# Exploring a minibinder interface on a Fido domain-containing protein

The target is a Fido domain-containing protein: MNEQAEESYLQQLLVDAKKSATEKSIELMYHLMCNQIFWDGNKRTATLIANKYMIDNGIGLINIPLDYWAEWNQLIADYYYDNDMCKLKEWTYKVGIQGIDTYQRK

The starting design is an 80-residue minibinder: SPSFKDIIRFIYSARLVNGEYKEELDNLSPKERKYVEEMKEIMDELLELQAENGPSIEFYERFARMFKKLDELMDKKEAQ

The two are predicted to dock like this:
């Protein structure tokens, strides 16, 4: 991946006023995870970076419950194969977003 | 926006603590190396916290405090 192309993608994504911060966080995570941005630990590190963005925006955390990890891995593989993030994003919205309201309702 | 620059810096820092900039790591001063080692400790703790999967405000606040500490360490290293 060309470093200038990567930086341009990230700028375009993160300044897009038409996307919610949650959608940006999800797209950021999967872009980093699937484009070999790190030599090692891509899934964990990509998730950590996306959660930095979530916390900075005060909107909660991305947290995929352990029971969903087999499905998660399959959807990531499908995205990697067909370069279509739509199903993965929609799924992540449904099962992987712990909003600030959730953390306050304890 | 601030979010873009913060994310780029965090990606750089994650790659640095994972050893991906070997020439740069070899040329760090002792003080810079100490900050990078502390950054790695914080990132390892964040990764462990991320795996614990807790749905409470205390959990969320712990993340926020650790990310703030990481930002401060990156600032200190950059100031060298």
């Amino acid at each position: 991946m060309n470093e200038q192309a990567e930086e341009s993608y990230l700028q375009q994504l993160l300044v897009d006023a038409k996307k919610s911060a949650t959608e940006k966080s999800i797209e950021l995570m999967y872009h980093l995870m699937c484009n070999q941005i790190f030599w090692d630990g891509n899934k964990r590190t990509a998730t950590l970076i996306a959660n930095k963005y979530m916390i900075d925006n005060g909107i909660g955390l991305i947290n995929i419950p352990l029971d969903y990890w087999a499905e998660w891995n399959q959807l990531i593989a499908d995205y990697y194969y067909d370069n279509d993030m739509c199903k993965l994003k929609e799924w992540t919205y449904k099962v992987g977003i712990q909003g600030i309201d959730t953390y306050q309702r304890k | 926006s601030p979010s873009f620059k913060d994310i780029i810096r965090f990606i750089y820092s994650a790659r640095l603590v994972n050893g991906e900039y070997k020439e740069e790591l070899d040329n760090l001063s002792p003080k810079e190396r100490k900050y990078v080692e502390e950054m790695k400790e914080i990132m390892d703790e964040l990764l462990e916290l991320q795996a614990e999967n807790g749905p409470s405000i205390e959990f969320y606040e712990r993340f926020a405090r650790m990310f703030k500490k990481l930002d401060e360490l990156m600032d200190k290293k950059e100031a060298q």

The site is largely helical, with a hydrophobic middle and polar edges. The binder's first helix lies across target Leu10, Leu14, Leu28, Leu32 and Ile49, and the following loop meets target Phe38 and Trp39. Its third helix covers target Arg44 and Leu48, while its fourth runs past target Lys52, Ile55 and Leu61 to Tyr103.

All structures and binding effects here come from computation, not experiment. Each candidate carries substitutions in the incumbent, the best binder design so far.

## Candidate 1

Here glutamate 20 to arginine with phenylalanine 67 to valine sharply lowers predicted binding. Binder Glu20 lies against target Phe38 and Trp39 and hydrogen-bonds to the Trp39 backbone; arginine keeps only the Trp39 packing. In the fourth helix, binder Phe67 spans target Leu48, Asn51, Lys52 and Ile55, whereas the smaller valine reaches just Ile55. Either loss could be responsible.

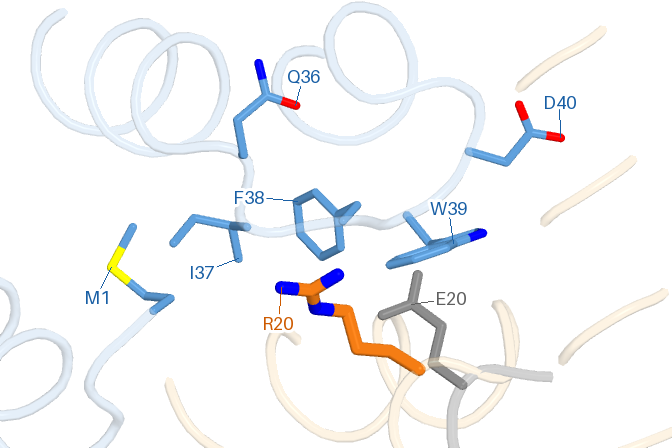
Glutamate 20 to arginine near target Phe38 and Trp39, with the old side chain gray, the new one orange and target residues blue. Throughout, dashed lines are the polar contacts of just the one model drawn; the text follows the consensus of the predictions, so the two can differ.

## Candidate 2

Set against the incumbent, the variant with isoleucine 7 to glutamine and phenylalanine 63 to methionine is indistinguishable in predicted binding, and is not kept. The polar glutamine stays on target Leu14 and Tyr53 but leaves Leu28 and Ile49. Methionine only grazes target Leu48 and Ile55, where the ring rested on Ile55 and Leu61. Both positions seem to have some latitude.

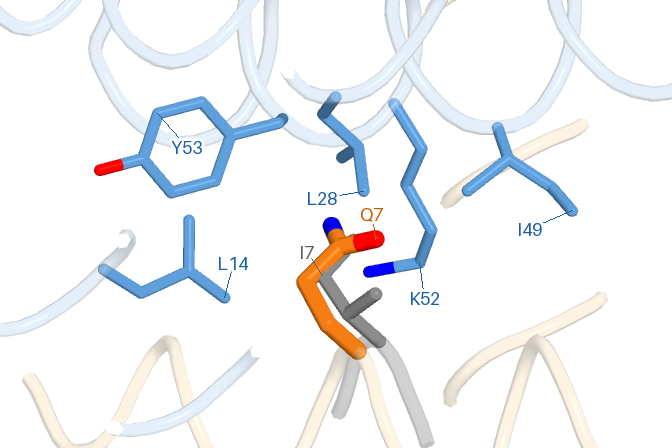
Isoleucine 7 to glutamine among target Leu14, Leu28, Ile49 and Tyr53.

## Candidate 3

For leucine 47 to valine with glutamine 50 to tyrosine, computed affinity shows a steep decline. Both sit in the third helix. Valine retains target Arg44 but loses Leu48. Binder Gln50 hydrogen-bonds to target Asn51 and the backbone of Arg44 and Leu48; tyrosine bonds instead to the target's Ile62 backbone. An amide, able to donate and accept hydrogen bonds, may fit this spot better than a bulky ring.

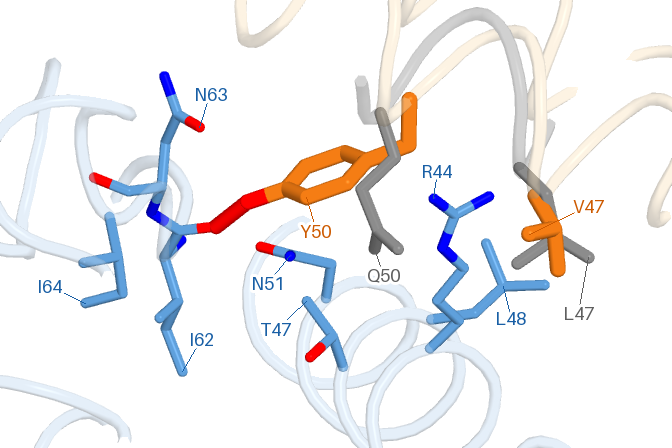
Glutamine 50 to tyrosine and leucine 47 to valine beside target Arg44, Leu48, Asn51 and Ile62.

## Candidate 4

With serine 1 to alanine and arginine 15 to phenylalanine, the modelled complex weakens greatly. Binder residue 1 hardly meets the target in either form, and residue 15 lies against target Phe38 in both. The binder shifts, however, and its Ser3 and Ile7 lose target Tyr53 and Ile49, respectively. Contacts at the substituted positions do not explain so large a drop.

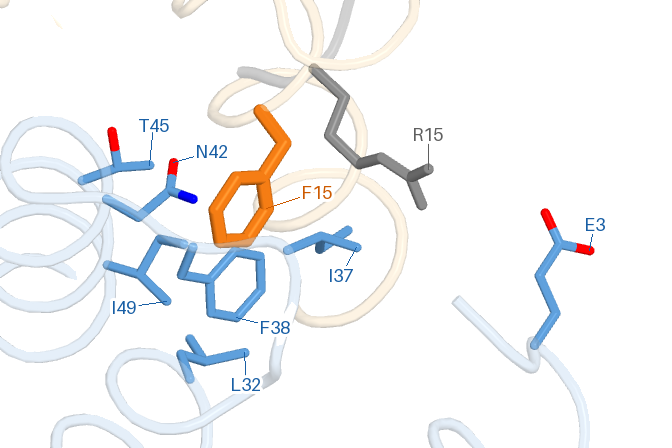
Arginine 15 to phenylalanine near target Ile37 and Phe38.

## Candidate 5

Between the incumbent and the variant with glutamate 20 to valine and leucine 47 to glutamate, the better predicted binder is the incumbent, by far. Valine gives up the hydrogen bond to target Trp39 and merely brushes Phe38. Binder Glu47 forms a salt bridge with target Arg44 but leaves Leu48, and the binder moves. The new charge pair apparently cannot offset the losses.

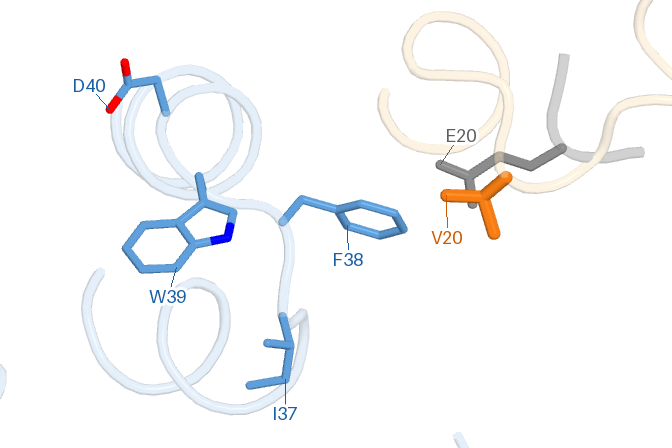
Glutamate 20 to valine beside target Phe38 and Trp39.

## Candidate 6

The predicted effect of glutamine 50 to asparagine with aspartate 71 to tryptophan is a reduction in binding. Asparagine, one methylene shorter, loses the glutamine's hydrogen bonds and only skims target Trp69. Tryptophan removes the fourth helix's salt bridge to target Lys52 and finds no stable partner. Both reach and charge may matter, though their contributions cannot be separated.

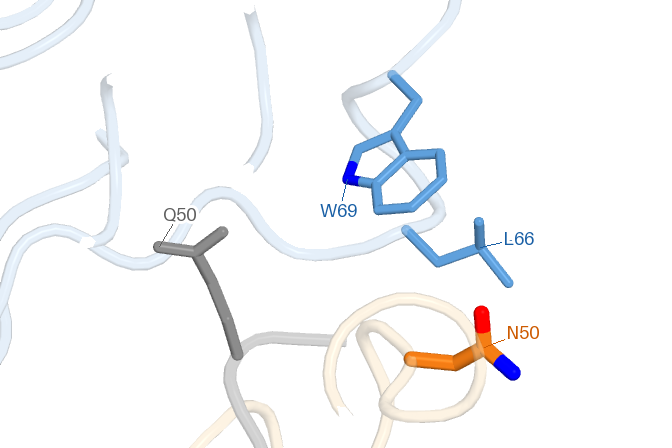
Glutamine 50 to asparagine near target Leu66 and Trp69, with the old binder laid onto the new pose.

## Candidate 7

Here isoleucine 11 to valine with isoleucine 57 to proline keeps predicted binding steady, so the incumbent stays. In the first helix, valine preserves the packing against target Leu32, Phe38 and Ile49, suggesting that a smaller branched hydrophobe suffices. Proline, early in the fourth helix, lets go of target Tyr103 without evident net cost.

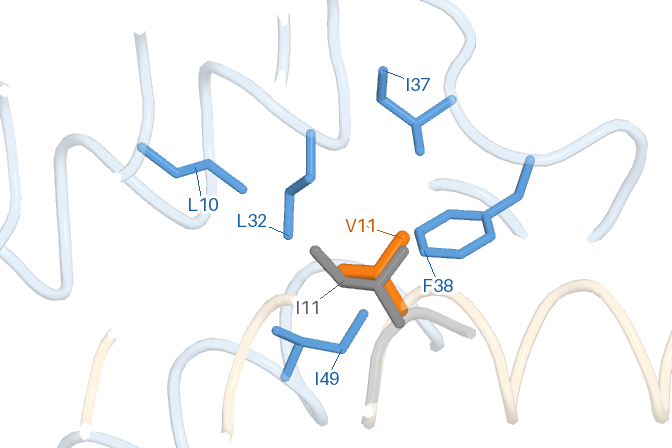
Isoleucine 11 to valine among target Leu32, Phe38 and Ile49.

## Candidate 8

Set against the incumbent, the variant with leucine 47 to phenylalanine and glycine 54 to arginine is superior in predicted binding. The ring keeps the leucine's contacts with target Arg44 and Leu48 and extends to Thr45. Binder position 54, in a loop, has no lasting target contact before or after. Broader packing is a plausible explanation, but neither substitution is isolated. Both are carried forward.

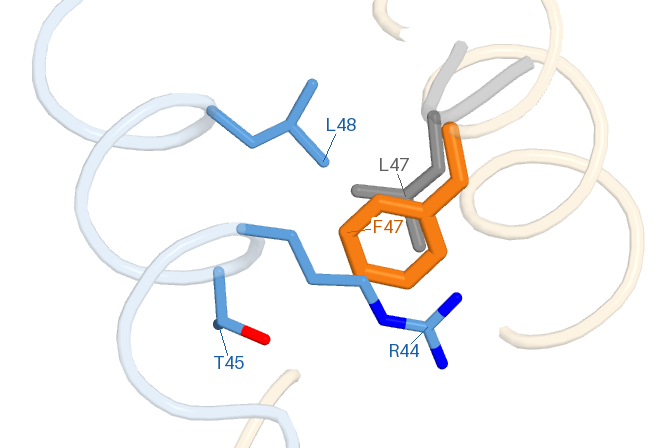
Leucine 47 to phenylalanine against target Arg44, Thr45 and Leu48.

## Candidate 9

For aspartate 6 to asparagine with phenylalanine 47 to leucine, computed affinity shows no real departure from the incumbent, which is retained. Asparagine removes a negative charge close to target Asp56, while leucine gives back the contact with target Thr45. Relieved repulsion might cancel lost packing, or neither may matter much, in which case binder Arg54 could have contributed to the preceding gain.

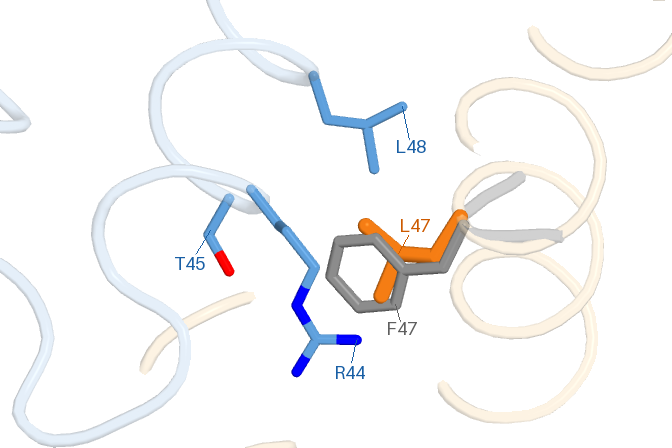
Phenylalanine 47 to leucine against target Arg44, Thr45 and Leu48.

## Candidate 10

With tyrosine 12 to arginine and phenylalanine 63 to arginine, the modelled complex strengthens. Binder Tyr12 has no steady partner, but arginine reaches from the first helix to form a salt bridge with target Glu3. Binder Arg63 keeps target Leu61 while releasing Leu48 and Ile55.

Elsewhere, binder Tyr21 settles against target Glu3, and binder Asn53 gains hydrogen bonds to target Asn63 and Leu66. These additions at the edges may outweigh the lost hydrophobic packing. Both arginines join the incumbent.

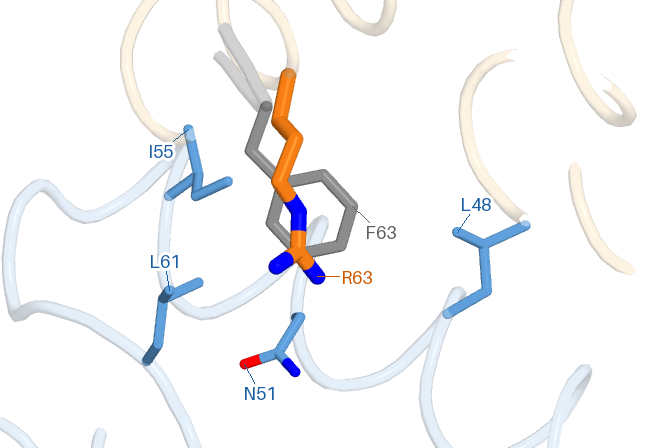
Phenylalanine 63 to arginine near target Leu48, Ile55 and Leu61.

## Candidate 11

Between the incumbent and the variant with asparagine 18 to leucine and phenylalanine 67 to glutamine, the incumbent is expected to bind better. Leucine turns a glancing contact into packing against target Phe38 and Thr45. Glutamine hydrogen-bonds to target Asp56 and the Lys52 backbone but loses Leu48, and binder Asn53 loses its bonds to target Asn63. Polar contacts may be a poor exchange for the ring's hydrophobic cover.

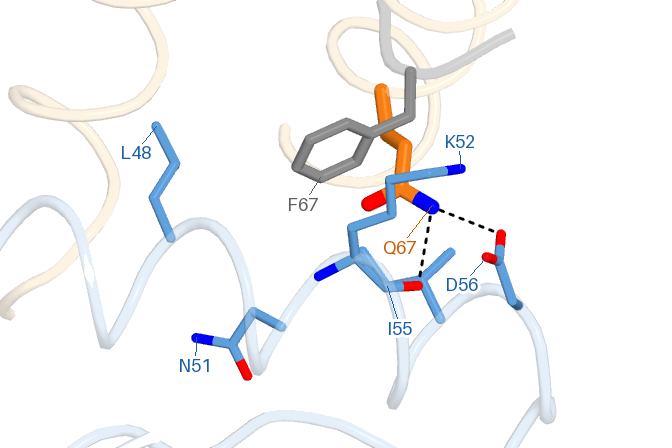
Phenylalanine 67 to glutamine beside target Leu48, Lys52, Ile55 and Asp56.

## Candidate 12

The predicted effect of glutamate 58 to lysine with phenylalanine 67 to proline is a large reduction in binding. Lysine loses only a faint contact with target Arg105. Proline abandons target Leu48, Lys52 and Ile55, and the binder repositions. Lacking a backbone amide hydrogen, proline may also disrupt the fourth helix.

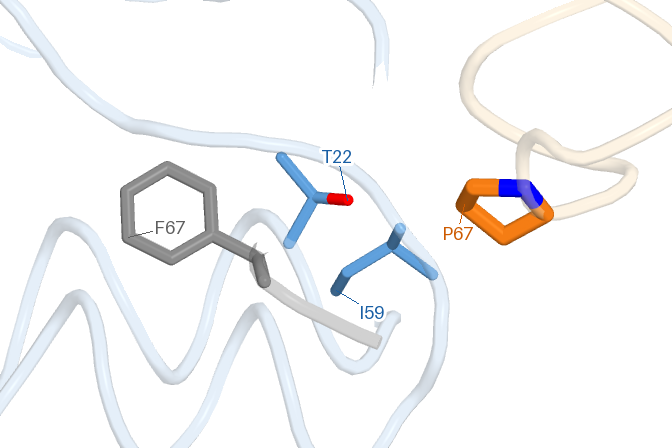
Phenylalanine 67 to proline with target Thr22 and Ile59, the old binder laid onto the new pose.

## Candidate 13

Here glutamate 20 to aspartate with arginine 63 to glutamine lowers predicted binding. The shorter acid keeps the hydrogen bond to target Trp39 but no longer reaches Phe38. Glutamine, like arginine, rests on target Leu61. These local changes are modest, so more distant losses may contribute, including the bond from the binder's Asn53 backbone to target Asn63.

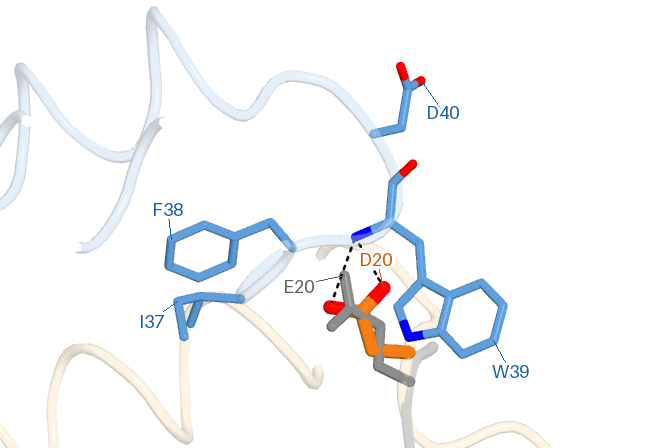
Glutamate 20 to aspartate beside target Phe38 and Trp39.

## Candidate 14

Set against the incumbent, the variant with glutamate 20 to phenylalanine and tyrosine 60 to alanine is inferior in predicted binding. Phenylalanine touches target Trp39 without the hydrogen bond. In the fourth helix, binder Tyr60 nestles among target Ile55, Gly60, Leu61, Ile100 and Tyr103, of which alanine retains only Tyr103. Uncovering that hydrophobic patch is probably costly, though it is not tested alone.

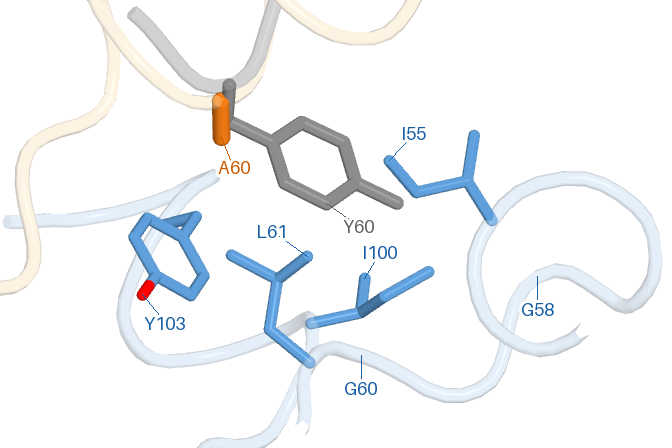
Tyrosine 60 to alanine among target Ile55, Leu61, Ile100 and Tyr103.

## Candidate 15

For glutamate 20 to glycine with glutamate 61 to arginine, computed affinity declines from the incumbent. Without a side chain, glycine scarcely reaches target Trp39. Binder Glu61 forms a salt bridge with target Arg105, and reversing its charge leaves it unpartnered. Either lost interaction could explain the result.

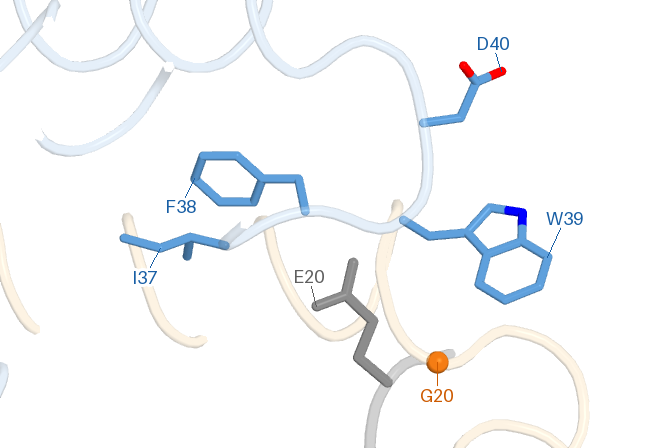
Glutamate 20 to glycine beside target Phe38 and Trp39.

## Candidate 16

With isoleucine 7 to valine and asparagine 53 to isoleucine, the modelled complex stays about as strong, and the incumbent stands. Valine holds target Leu14 and Leu28 but drops Ile49 and Tyr53. In the binder's loop, isoleucine forfeits side-chain hydrogen bonds to target Asn63, Ile64 and Leu66, yet its backbone still bonds to Asn63. New packing against target Trp69 may compensate.

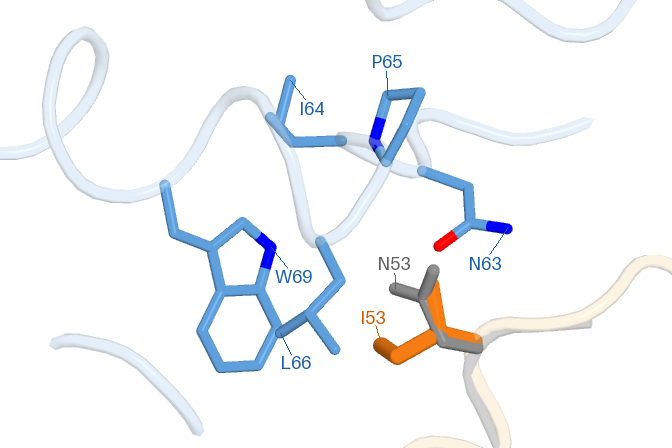
Asparagine 53 to isoleucine near target Asn63, Leu66 and Trp69.

## Candidate 17

Of the incumbent and the variant with glutamate 20 to tryptophan and asparagine 53 to leucine, neither is predicted to bind better, so nothing is adopted. Tryptophan leaves target Phe38 and Trp39 for Met1. Leucine keeps the backbone bond to target Asn63 and lies against Leu66 and Trp69. Binder Glu20 thus appears replaceable in this setting, perhaps because new contacts make up for it.

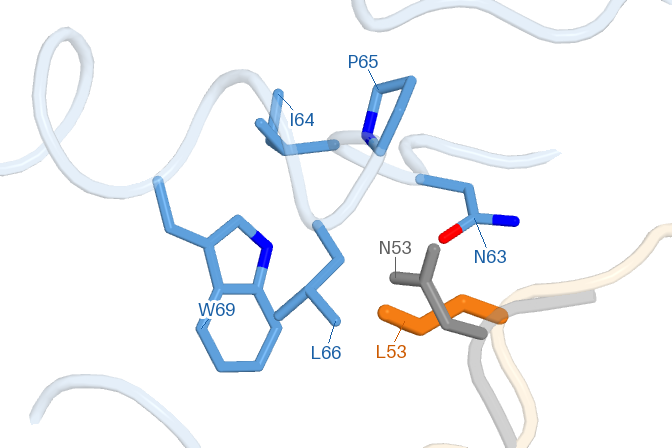
Asparagine 53 to leucine near target Asn63, Leu66 and Trp69.

## Candidate 18

The predicted effect of asparagine 53 to leucine with arginine 63 to isoleucine is a reduction in binding. This time leucine touches target Asn63 without any hydrogen bond. Isoleucine keeps target Leu61 and adds Ile55, but binder Ile57 and Glu61 lose target Arg105. Since the same leucine is tolerated in candidate 17, suspicion falls on the isoleucine or the combination.

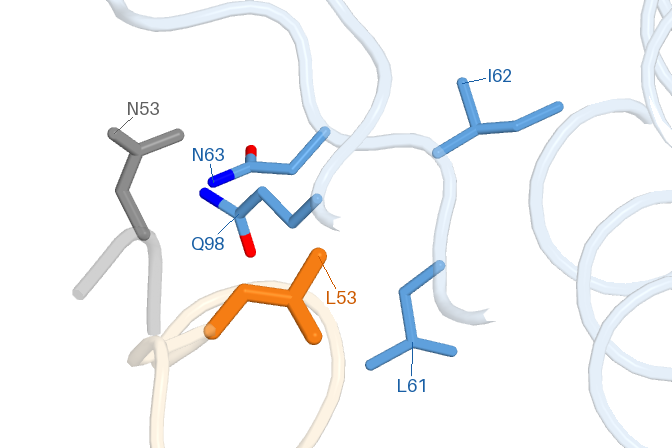
Asparagine 53 to leucine near target Leu61, Asn63 and Gln98, with the old binder laid onto the new pose.

## The final design and what the target wants

The best design is candidate 10: SPSFKDIIRFIRSARLVNGEYKEELDNLSPKERKYVEEMKEIMDELFELQAENRPSIEFYERRARMFKKLDELMDKKEAQ

It carries tyrosine 12 to arginine, leucine 47 to phenylalanine, glycine 54 to arginine and phenylalanine 63 to arginine. It is predicted to bind far better than the start, with a confidently modelled interface.

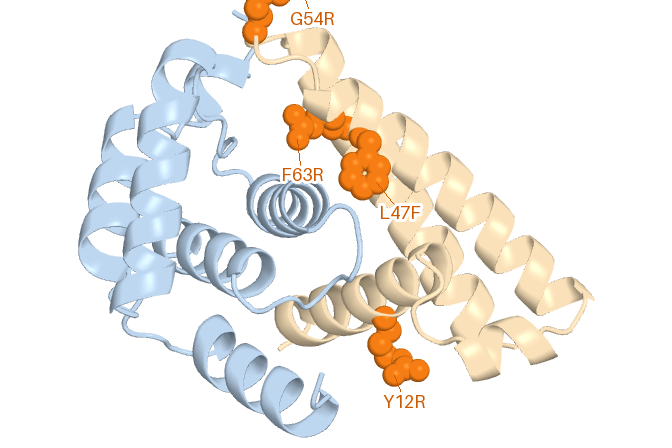
The final complex, with the target pale blue, the binder pale orange and side chains that differ from the start as orange spheres.

Because substitutions come in pairs, preferences at single positions remain inferences. The predictions favor a hydrophobic center, with binder Phe4, Ile7, Phe10 and Ile11 along the first helix, phenylalanine or leucine at 47 over target Leu48, and aromatic rings at binder 60 and 67 around target Ile55. Binder positions 7 and 11 appear to tolerate valine.

Around this center, they favor well-placed polar groups: binder Gln50 bonding to the target backbone, and binder Arg12, Glu61 and Asp71 opposite target Glu3, Arg105 and Lys52, respectively. Glutamate is the safest choice at binder 20, as is arginine at 63, although the latter's own contacts do not show why. At binder 53, the backbone bond to target Asn63 seems to matter more than the side chain.

The predictions argue against shrinking the binder's rings at 60 and 67, placing proline or glutamine at 67, resizing Gln50, putting phenylalanine at 15, or giving up contact with target Leu48 for a salt bridge from binder 47.